The surface this antibody covers is made mostly of loops, with a few strand residues between them, and it mixes acidic side chains with prolines, glycines and some positive charges. It belongs to a Streptomyces protein of the 2,4'-dihydroxyacetophenone dioxygenase family, of which our sequence may be just one domain.

Here is the target: MTISAVPLPVPTASPSAVPEALHVSEPEVPWAEDWGGEGSGMRLKLLMADIEGAVFTVRLQMQPGTQLPPHMHTGAVHAFTHAGEWCYLEYPDSPPSRAGSYLYEPAGSTHTLKVSDTCPEVMDATFTVHGAMIHYAEDGSVAAVGDAATHLRDYFAALRAQGSALPKLIRGGTSGYTDEA

And here is the starting antibody Fv: VH: DVQLQESGPSLVKPSQTLSLTCSVTGDSITSGSWSWIRKFPGNRLEYMGYVNQDGFPHYNPSLKSRISITRDTSKNQYYLDLNSVTTEDTATYYCANGNLKYWGQGTLVTVSA VL: DIVLTQSPATLSVTPGNSVSLSCRASQSIEDNLHWYQQKSHESPRLLIKYASRLMSGIPSRFRGRGRGTRFRLSINSVETEDFGMYFCQQNKLRNKTFGGGTKLEIK

The two are predicted to dock like this:
């Protein structure tokens, strides 16, 4: 194999107006505690919220037996499970997610996340969520919408309420990092 | 605010069943998990188990099949039954919520002939 | 199961002095360690959640630190109201466990 003897052109123009690759030290990101309500034991870290790209990434911890309300995703969801055991109730024949599992959720699906009642430990997983989460009222109307912007707002509000320092957070697009919502 | 209160007998004979009630106010017992903990003479704490928001229980393996934790959502109460007690089960029994932030006042149960 | 080992078992201190209590976990529990105070004839009181988060209403002289397997609770300038039992507790597993406790008593 022969490497070219002629130097390749190296672009000298500014490579991009956007920031280079962005980094967050995950242990330095605070948990928003009681994310599902006082006493829930659910904790969330927001690692990035790209409003322009309509995508956000969270690490979530949930207690054994916790069940989230059902909702529909307008975009795909990617989940990496670090500990515990959980599933979607709508798919009882699918294997549950465990440490090392990767789960892909197609856009347009409605899911009810359940941490197994017999799970021996706290469930811990990272989710990258495209688009929005749609909650329906009993009459079929839209009751709430969650997306990158609402998660950024709510995460910082939760940190302020609990007295945590606000982290330098990946905002995405041309914004780079943010410490405000 | 959430408040919990234990009630039940203070004296139980060996081989009988210890039965306690926890009354919860300020929150619905269907909103989370609810625990029982005991403290032995000598200040050792033991987590006994919980009943979750769906009524599914978890028990400390050391108590094996002697323990039952149940609930009555209409009364907003949950219960501890500990079968076949011995003097070793003499302890102060506490109810608490799932993250052990809110505790009852505790009730001393003595197991004695 | 996760075993929590607290040391010392008893700690005698003159009010105004500072102390540090130790809790060691038999395996990594990350930050899933919580500290409780229990005075005579009272229920346990949550002081610190998740190793370092001071609960509302707890004096700032209490401080927690640690991650993984080694944790400490510090009390700066102990006051007479601080005497009693101190317990660590883990919730990494659903079968929660407590340490054996440290008795803080007046010297």
């Amino acid at each position: 194999m022969t490497i070219s003897a002629v130097p390749l052109p190296v672009p000298t123009a500014s490579p991009s107006a956007v920031p280079e690759a962005l980094h967050v030290s995950e242990p330095e990101v605070p948990w928003a505690e009681d994310w599902g309500g006082e006493g829930s034991g659910m904790r969330l870290k927001l690692l990035m919220a790209d409003i322009e790209g309509a995508v956000f990434t969270v690490r979530l911890q949930m207690q054994p037996g916790t069940q989230l309300p059902p909702h529909m995703h307008t975009g795909a969801v990617h989940a990496f499970t670090h500990a515990g055991e959980w599933c979607y109730l709508e798919y009882p024949d699918s294997p549950p997610s465990r440490a090392g599992s990767y789960l892909y959720e197609p856009a347009g699906s409605t899911h009810t996340l359940k941490v197994s009642d017999t799970c021996p430990e706290v469930m811990d997983a990272t989710f990258t969520v495209h688009g929005a989460m749609i909650h329906y009222a009993e009459d079929g109307s839209v009751a709430a919408v969650g997306d990158a912007a609402t998660h950024l707002r709510d995460y910082f509000a939760a940190l302020r309420a609990q007295g945590s320092a606000l982290p330098k957070l990946i905002r995405g697009g041309t914004s780079g990092y943010t410490d405000e919502a | 605010d959430v408040q919990l209160q234990e009630s039940g007998p203070s004296l139980v004979k060996p081989s009988q069943t210890l039965s306690l009630t926890c009354s919860v106010t300020g929150d619905s017992i269907t909103s989370g998990s609810w625990s029982w903990i005991r403290k032995f003479p000598g200040n050792r704490l033991e987590y006994m188990g919980y009943v979750n928001q769906d009524g599914f229980p978890h028990y400390n393996p050391s108590l094996k099949s002697r323990i039952s934790i149940t609930r009555d959502t209409s009364k907003n109460q949950y219960y501890l039954d500990l079968n076949s007690v011995t003097t070793e089960d003499t302890a102060t029994y506490y109810c608490a919520n799932g993250n052990l932030k809110y505790w009852g006042q505790g009730t001393l149960v003595t197991v004695s002939a | 199961d996760i075993v929590l080992t607290q040391s010392p078992a008893t700690l005698s201190v003159t009010p105004g002095n500072s102390v540090s209590l130790s809790c060691r976990a038999s395996q990594s529990i990350e930050d899933n360690l919580h500290w409780y105070q229990q005075k005579s004839h009272e229920s346990p009181r949550l002081l610190i959640k998740y190793a370092s988060r001071l609960m509302s209403g707890i004096p700032s002289r209490f401080r927690g630190r640690g991650r993984g397997t080694r944790f400490r609770l510090s009390i700066n300038s102990v006051e007479t109201e601080d005497f009693g039992m101190y317990f660590c507790q883990q919730n990494k597993l659903r079968n929660k466990t407590f340490g054996g406790g440290t008795k803080l008593e007046i010297k």

Every structure and effect we discuss is computed, so each verdict comes from a prediction and none from an experiment. Antibody residues carry H: for the heavy chain or L: for the light, numbered sequentially along each, and residues without a prefix are the target's.

At the start, the heavy chain meets Glu38 and the stretch from Lys114 to Thr118. The light chain lies against Glu33, Arg43 and the loop from Asp117 to Val122. Each mutant is made from the best design so far and compared with it.

We begin in CDR-H1 with H:G32H, which is expected to enhance affinity. Glycine has no side chain and makes no steady contact here, while histidine packs against Gly39 and Ser40. A loop of such small residues leaves its backbone exposed, and a flat ring probably finds room to lie against it. We carry H:His32 forward.

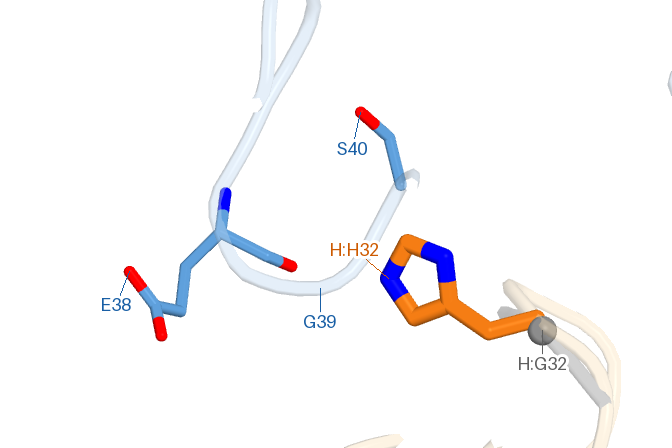
H:G32H beside Glu38, Gly39 and Ser40, with the old side chain in gray, the new one in orange and the target's residues in blue. Dashes in these pictures mark polar contacts in a single prediction; only those that persist from model to model count as bonds in the text.

In CDR-L3, L:L93I is far less likely to bind, by the model. The leucine only grazes Pro120 and Glu121, yet with isoleucine there is no reliable placement of the antibody. Such faint contacts do not explain so large a loss. Isoleucine branches closer to the backbone, which might disturb the loop. We keep the leucine.

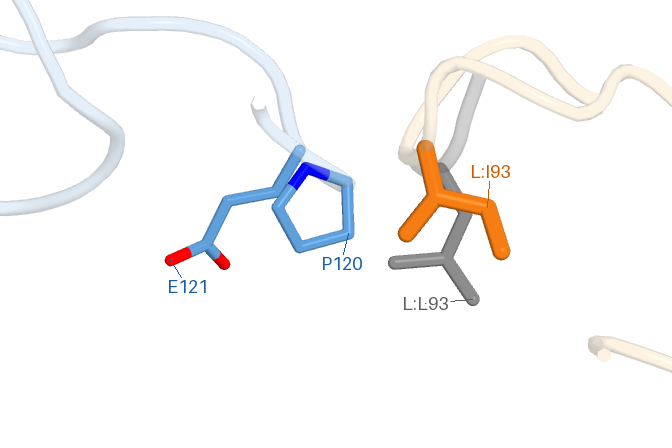
L:L93I, shown with Pro120 and Glu121.

Our next mutant, H:Y50V in CDR-H2, scores far below the best design so far. The tyrosine makes only glancing contact with Pro64 and Asp117, and the valine mutant has no convincing pose. Valine is much shorter, so it may leave a hollow where the ring supports neighbouring loops. The replacement is dropped.

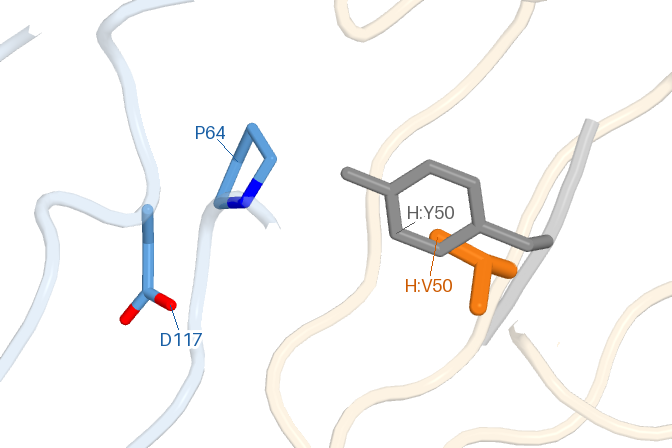
H:Y50V, with Pro64 and Asp117 drawn on the target.

Back in CDR-L3, L:R94I comes out far behind in the prediction. The arginine hydrogen-bonds to the backbone of Asp117, packs along Thr118, Cys119 and Pro120, and pairs its own backbone with that of Pro120. With isoleucine, the model cannot settle on a complex. A short, branched hydrocarbon has neither arginine's reach nor its hydrogen-bond donors, and this target loop seems to use both. Arginine stays.

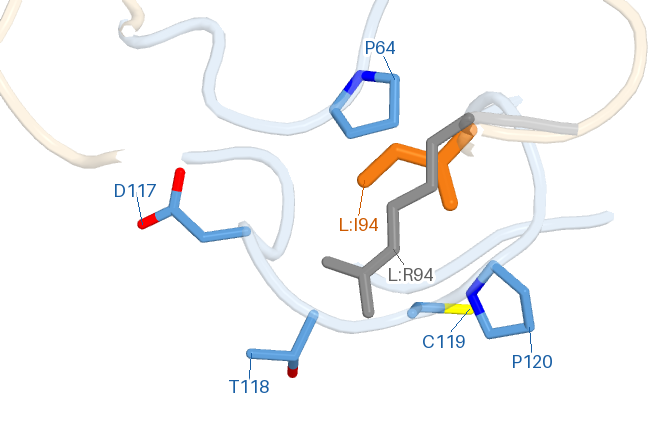
L:R94I alongside Pro64, Asp117, Thr118, Cys119 and Pro120.

L:D31E, in CDR-L1, is expected to reduce affinity sharply. The aspartate forms a salt bridge with Arg43, whereas the glutamate mutant cannot be placed with confidence. The charge is the same and the side chain is just one carbon longer, which suggests that the exact position of the carboxylate matters. We hold on to the aspartate.

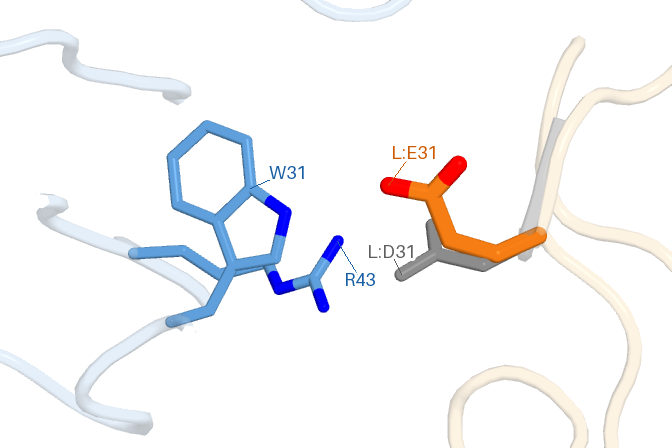
L:D31E laid onto the earlier design's pose, near Trp31 and Arg43.

Now we return to CDR-H1 with H:H32R, and it scores far below the histidine design. Histidine rests on Gly39 and Ser40, while arginine yields no dependable pose. A positive charge might seem welcome near Glu38, but this spot appears to suit a compact ring, and to tolerate even glycine better than a long, charged chain. H:His32 remains.

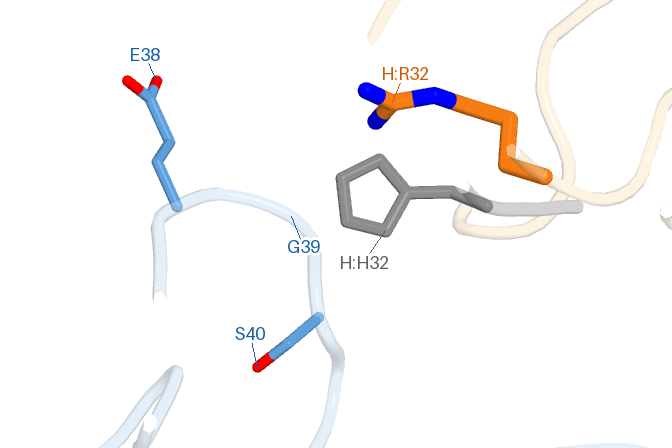
H:H32R next to Glu38, Gly39 and Ser40.

With L:N32F in CDR-L1, the mutant comes out far ahead in the prediction. Asparagine hardly reaches Arg43 and Gln61, but phenylalanine packs on Gln61 and Val122. The ring plausibly covers a patch that the small amide leaves open, with valine as a natural hydrophobic partner. Around it, L:Lys49 gains a salt bridge with Glu33, L:Arg53 packs on that same glutamate, and L:Lys92 gains a salt bridge with Glu121. This becomes the best design so far.

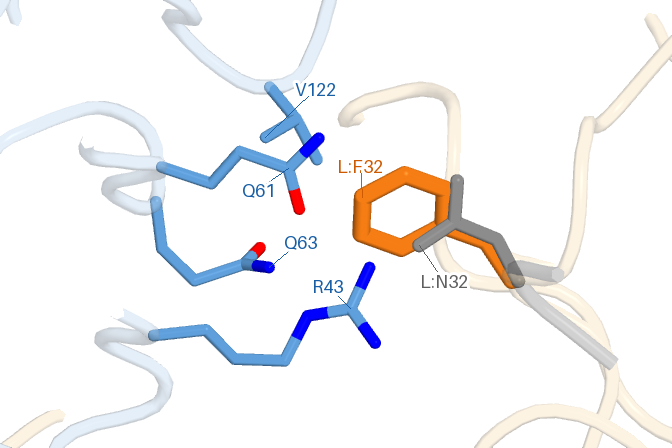
L:N32F among Arg43, Gln61, Gln63 and Val122.

Moving to CDR-L2, we find L:Y50N much less likely to bind, by the model. Tyrosine packs against Glu33 and Arg43, and asparagine trades that for a hydrogen bond to Glu33. L:Phe32 picks up contact with Arg43, but L:Lys49 loses its salt bridge with Glu33. Farther away, H:His32 leaves Ser40 and H:Gln53 loses a hydrogen bond to the backbone of Gln67. The new polar contact seems a poor substitute for a broad ring, so we retain the tyrosine.

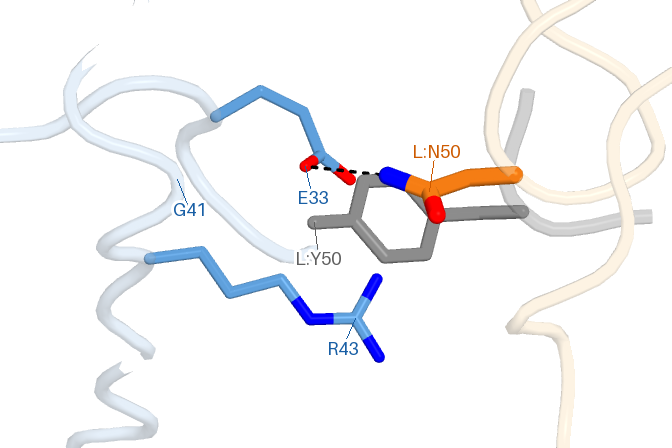
L:Y50N, shown with Glu33, Gly41 and Arg43.

The prediction puts H:N52H, in CDR-H2, far behind. Asparagine hydrogen-bonds to Asp117, and the histidine mutant has no trustworthy pose. Histidine can donate a hydrogen bond too, but its ring is bulkier and holds the donor elsewhere, which may not fit between these loops. We leave the asparagine in place.

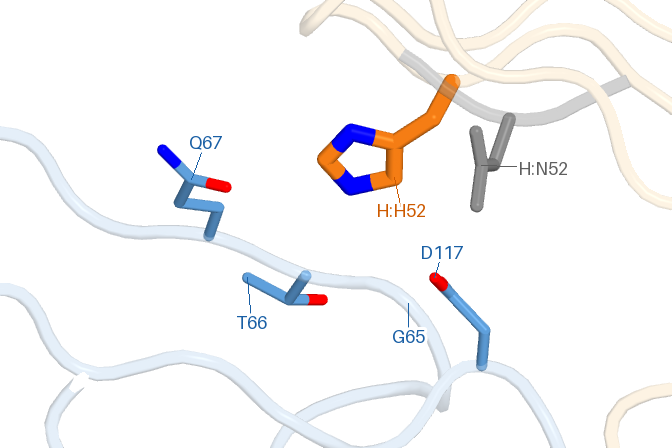
H:N52H with Gly65, Thr66, Gln67 and Asp117.

Another replacement in CDR-L1, L:F32E, is expected to reduce affinity greatly. The packing on Gln61 and Val122 disappears and the antibody takes a different pose. There the glutamate lies against Arg43 and forms a salt bridge with it, but also sits close to the like charge of Glu33. Since phenylalanine outdoes both asparagine and glutamate, nonpolar coverage is probably what this position needs. L:Phe32 is kept.

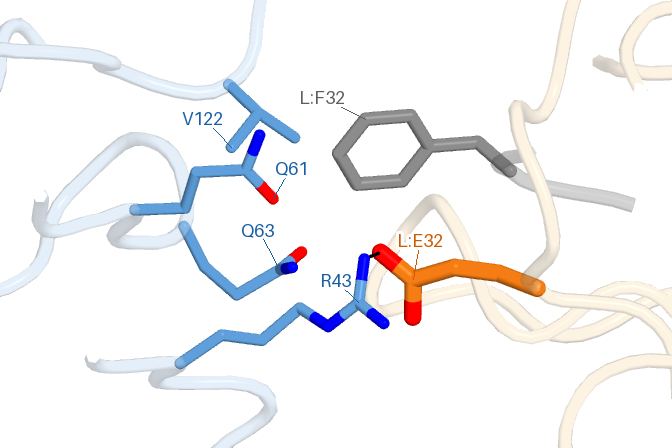
L:F32E among Arg43, Gln61, Gln63 and Val122.

L:Y50M scores far below the best design so far. In place of tyrosine lying on Glu33 and Arg43, we have a methionine and no credible complex. Neither a small amide nor a flexible hydrophobic chain stands in for this residue, which points to the flat, rigid ring as the useful feature. Tyrosine stays again.

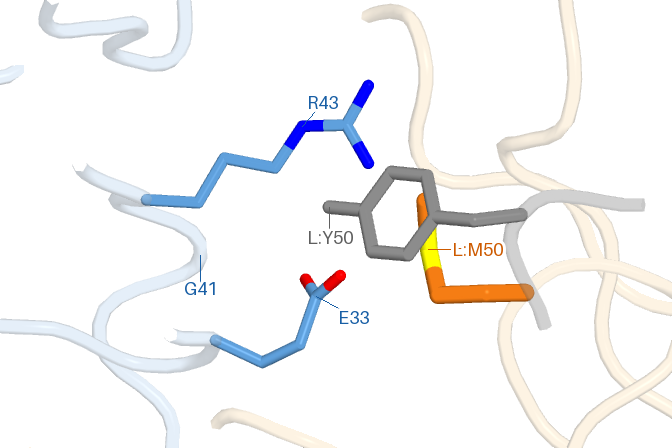
L:Y50M beside Glu33, Gly41 and Arg43.

On the heavy chain, H:Y50W is more likely to bind, by the model. Tyrosine only brushes Pro64, whereas tryptophan packs against it. H:Asn52 also comes to rest on Gly65, and L:Asn91 gains a hydrogen bond with Gln63 that involves backbone, though L:Arg94 loses one to the backbone of Cys119. Aromatic rings sit well on proline, and the order of valine, tyrosine and tryptophan suggests that more ring surface helps here. We carry H:Trp50 forward.

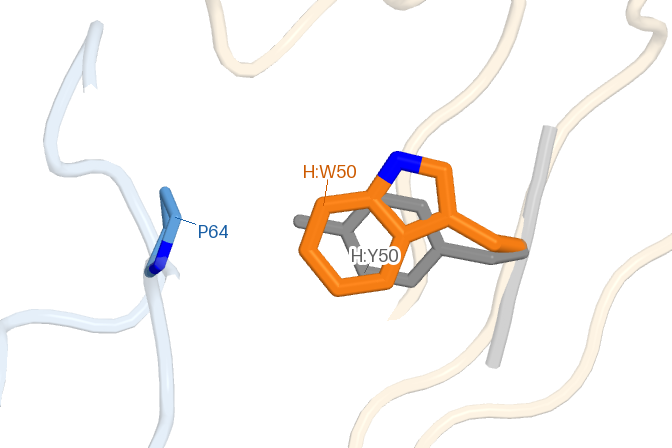
H:Y50W and the target's Pro64.

In CDR-H3, H:Y102F comes out about level in the prediction. Both rings pack on Glu38, so the hydroxyl appears to add little. With no clear gain, we stay with tyrosine.

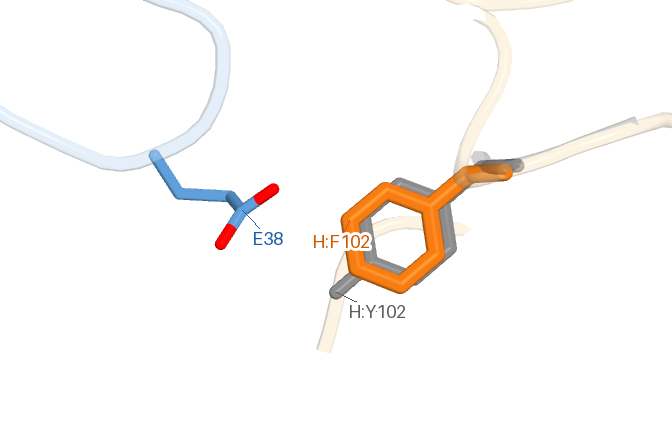
H:Y102F next to Glu38.

H:F56K, in CDR-H2, is expected to leave affinity about unchanged. Phenylalanine packs on Asp117 and Thr118, while lysine forms a salt bridge with Asp117 but approaches the positive Lys114. H:Asn52 swaps its hydrogen bond to Asp117 for one to the backbone of Gly65, and H:Trp50 loses its packing on Pro64. Meanwhile H:His32 gains contact with Gly37, and L:Leu93 with Glu121. The gains and losses seem to cancel, and we keep the phenylalanine.

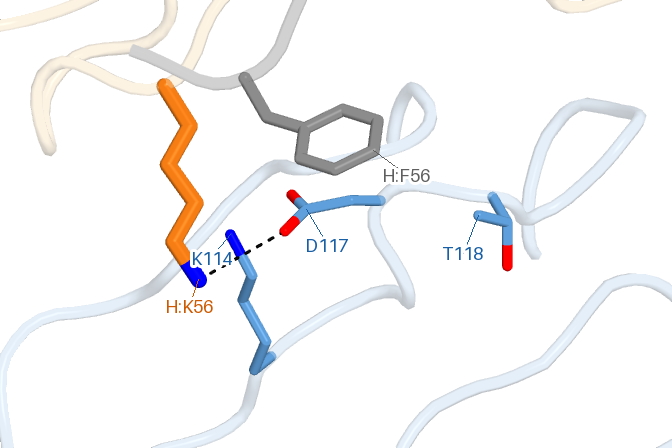
H:F56K with Lys114, Asp117 and Thr118.

The best design overall is therefore H:G32H + H:Y50W + L:N32F. It scores far above the start, and its interface is predicted with confidence.

Here is its sequence: VH: DVQLQESGPSLVKPSQTLSLTCSVTGDSITSHSWSWIRKFPGNRLEYMGWVNQDGFPHYNPSLKSRISITRDTSKNQYYLDLNSVTTEDTATYYCANGNLKYWGQGTLVTVSA VL: DIVLTQSPATLSVTPGNSVSLSCRASQSIEDFLHWYQQKSHESPRLLIKYASRLMSGIPSRFRGRGRGTRFRLSINSVETEDFGMYFCQQNKLRNKTFGGGTKLEIK

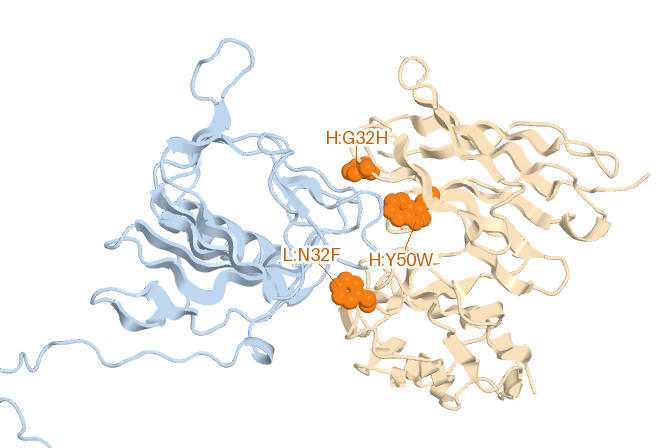
The whole final complex, with the target in pale blue, the antibody in pale orange and the side chains that differ from the start as orange spheres.

So what does this target want from a binder? The predictions favor rings where the starting antibody makes little or no contact: phenylalanine at L:32 on Gln61 and Val122, tryptophan at H:50 on Pro64, and histidine at H:32 along the Glu38 and Gly39 loop. They also favor keeping L:Tyr50 across Glu33 and Arg43, along with L:Leu93, for reasons the contacts leave unclear.

Among polar residues, they favor a close fit: the short L:Asp31 at Arg43, the small H:Asn52 at Asp117, and the long L:Arg94 along the loop from Asp117 to Pro120. Modelled salt bridges from L:Lys49 and L:Arg53 to Glu33, L:Lys92 to Glu121, H:Lys101 to Glu38 and H:Asp54 to Lys114 complete the interface, though no mutant tests them directly. There is some freedom at H:102, which accepts tyrosine or phenylalanine, and at H:56, which accepts phenylalanine or lysine.

The predictions argue against giving up the ring at H:50 or L:50, against arginine at H:32 or glutamate at L:32, and against assuming that a similar side chain is safe at L:31 or L:93. On this surface, they favor well-placed rings over new charges.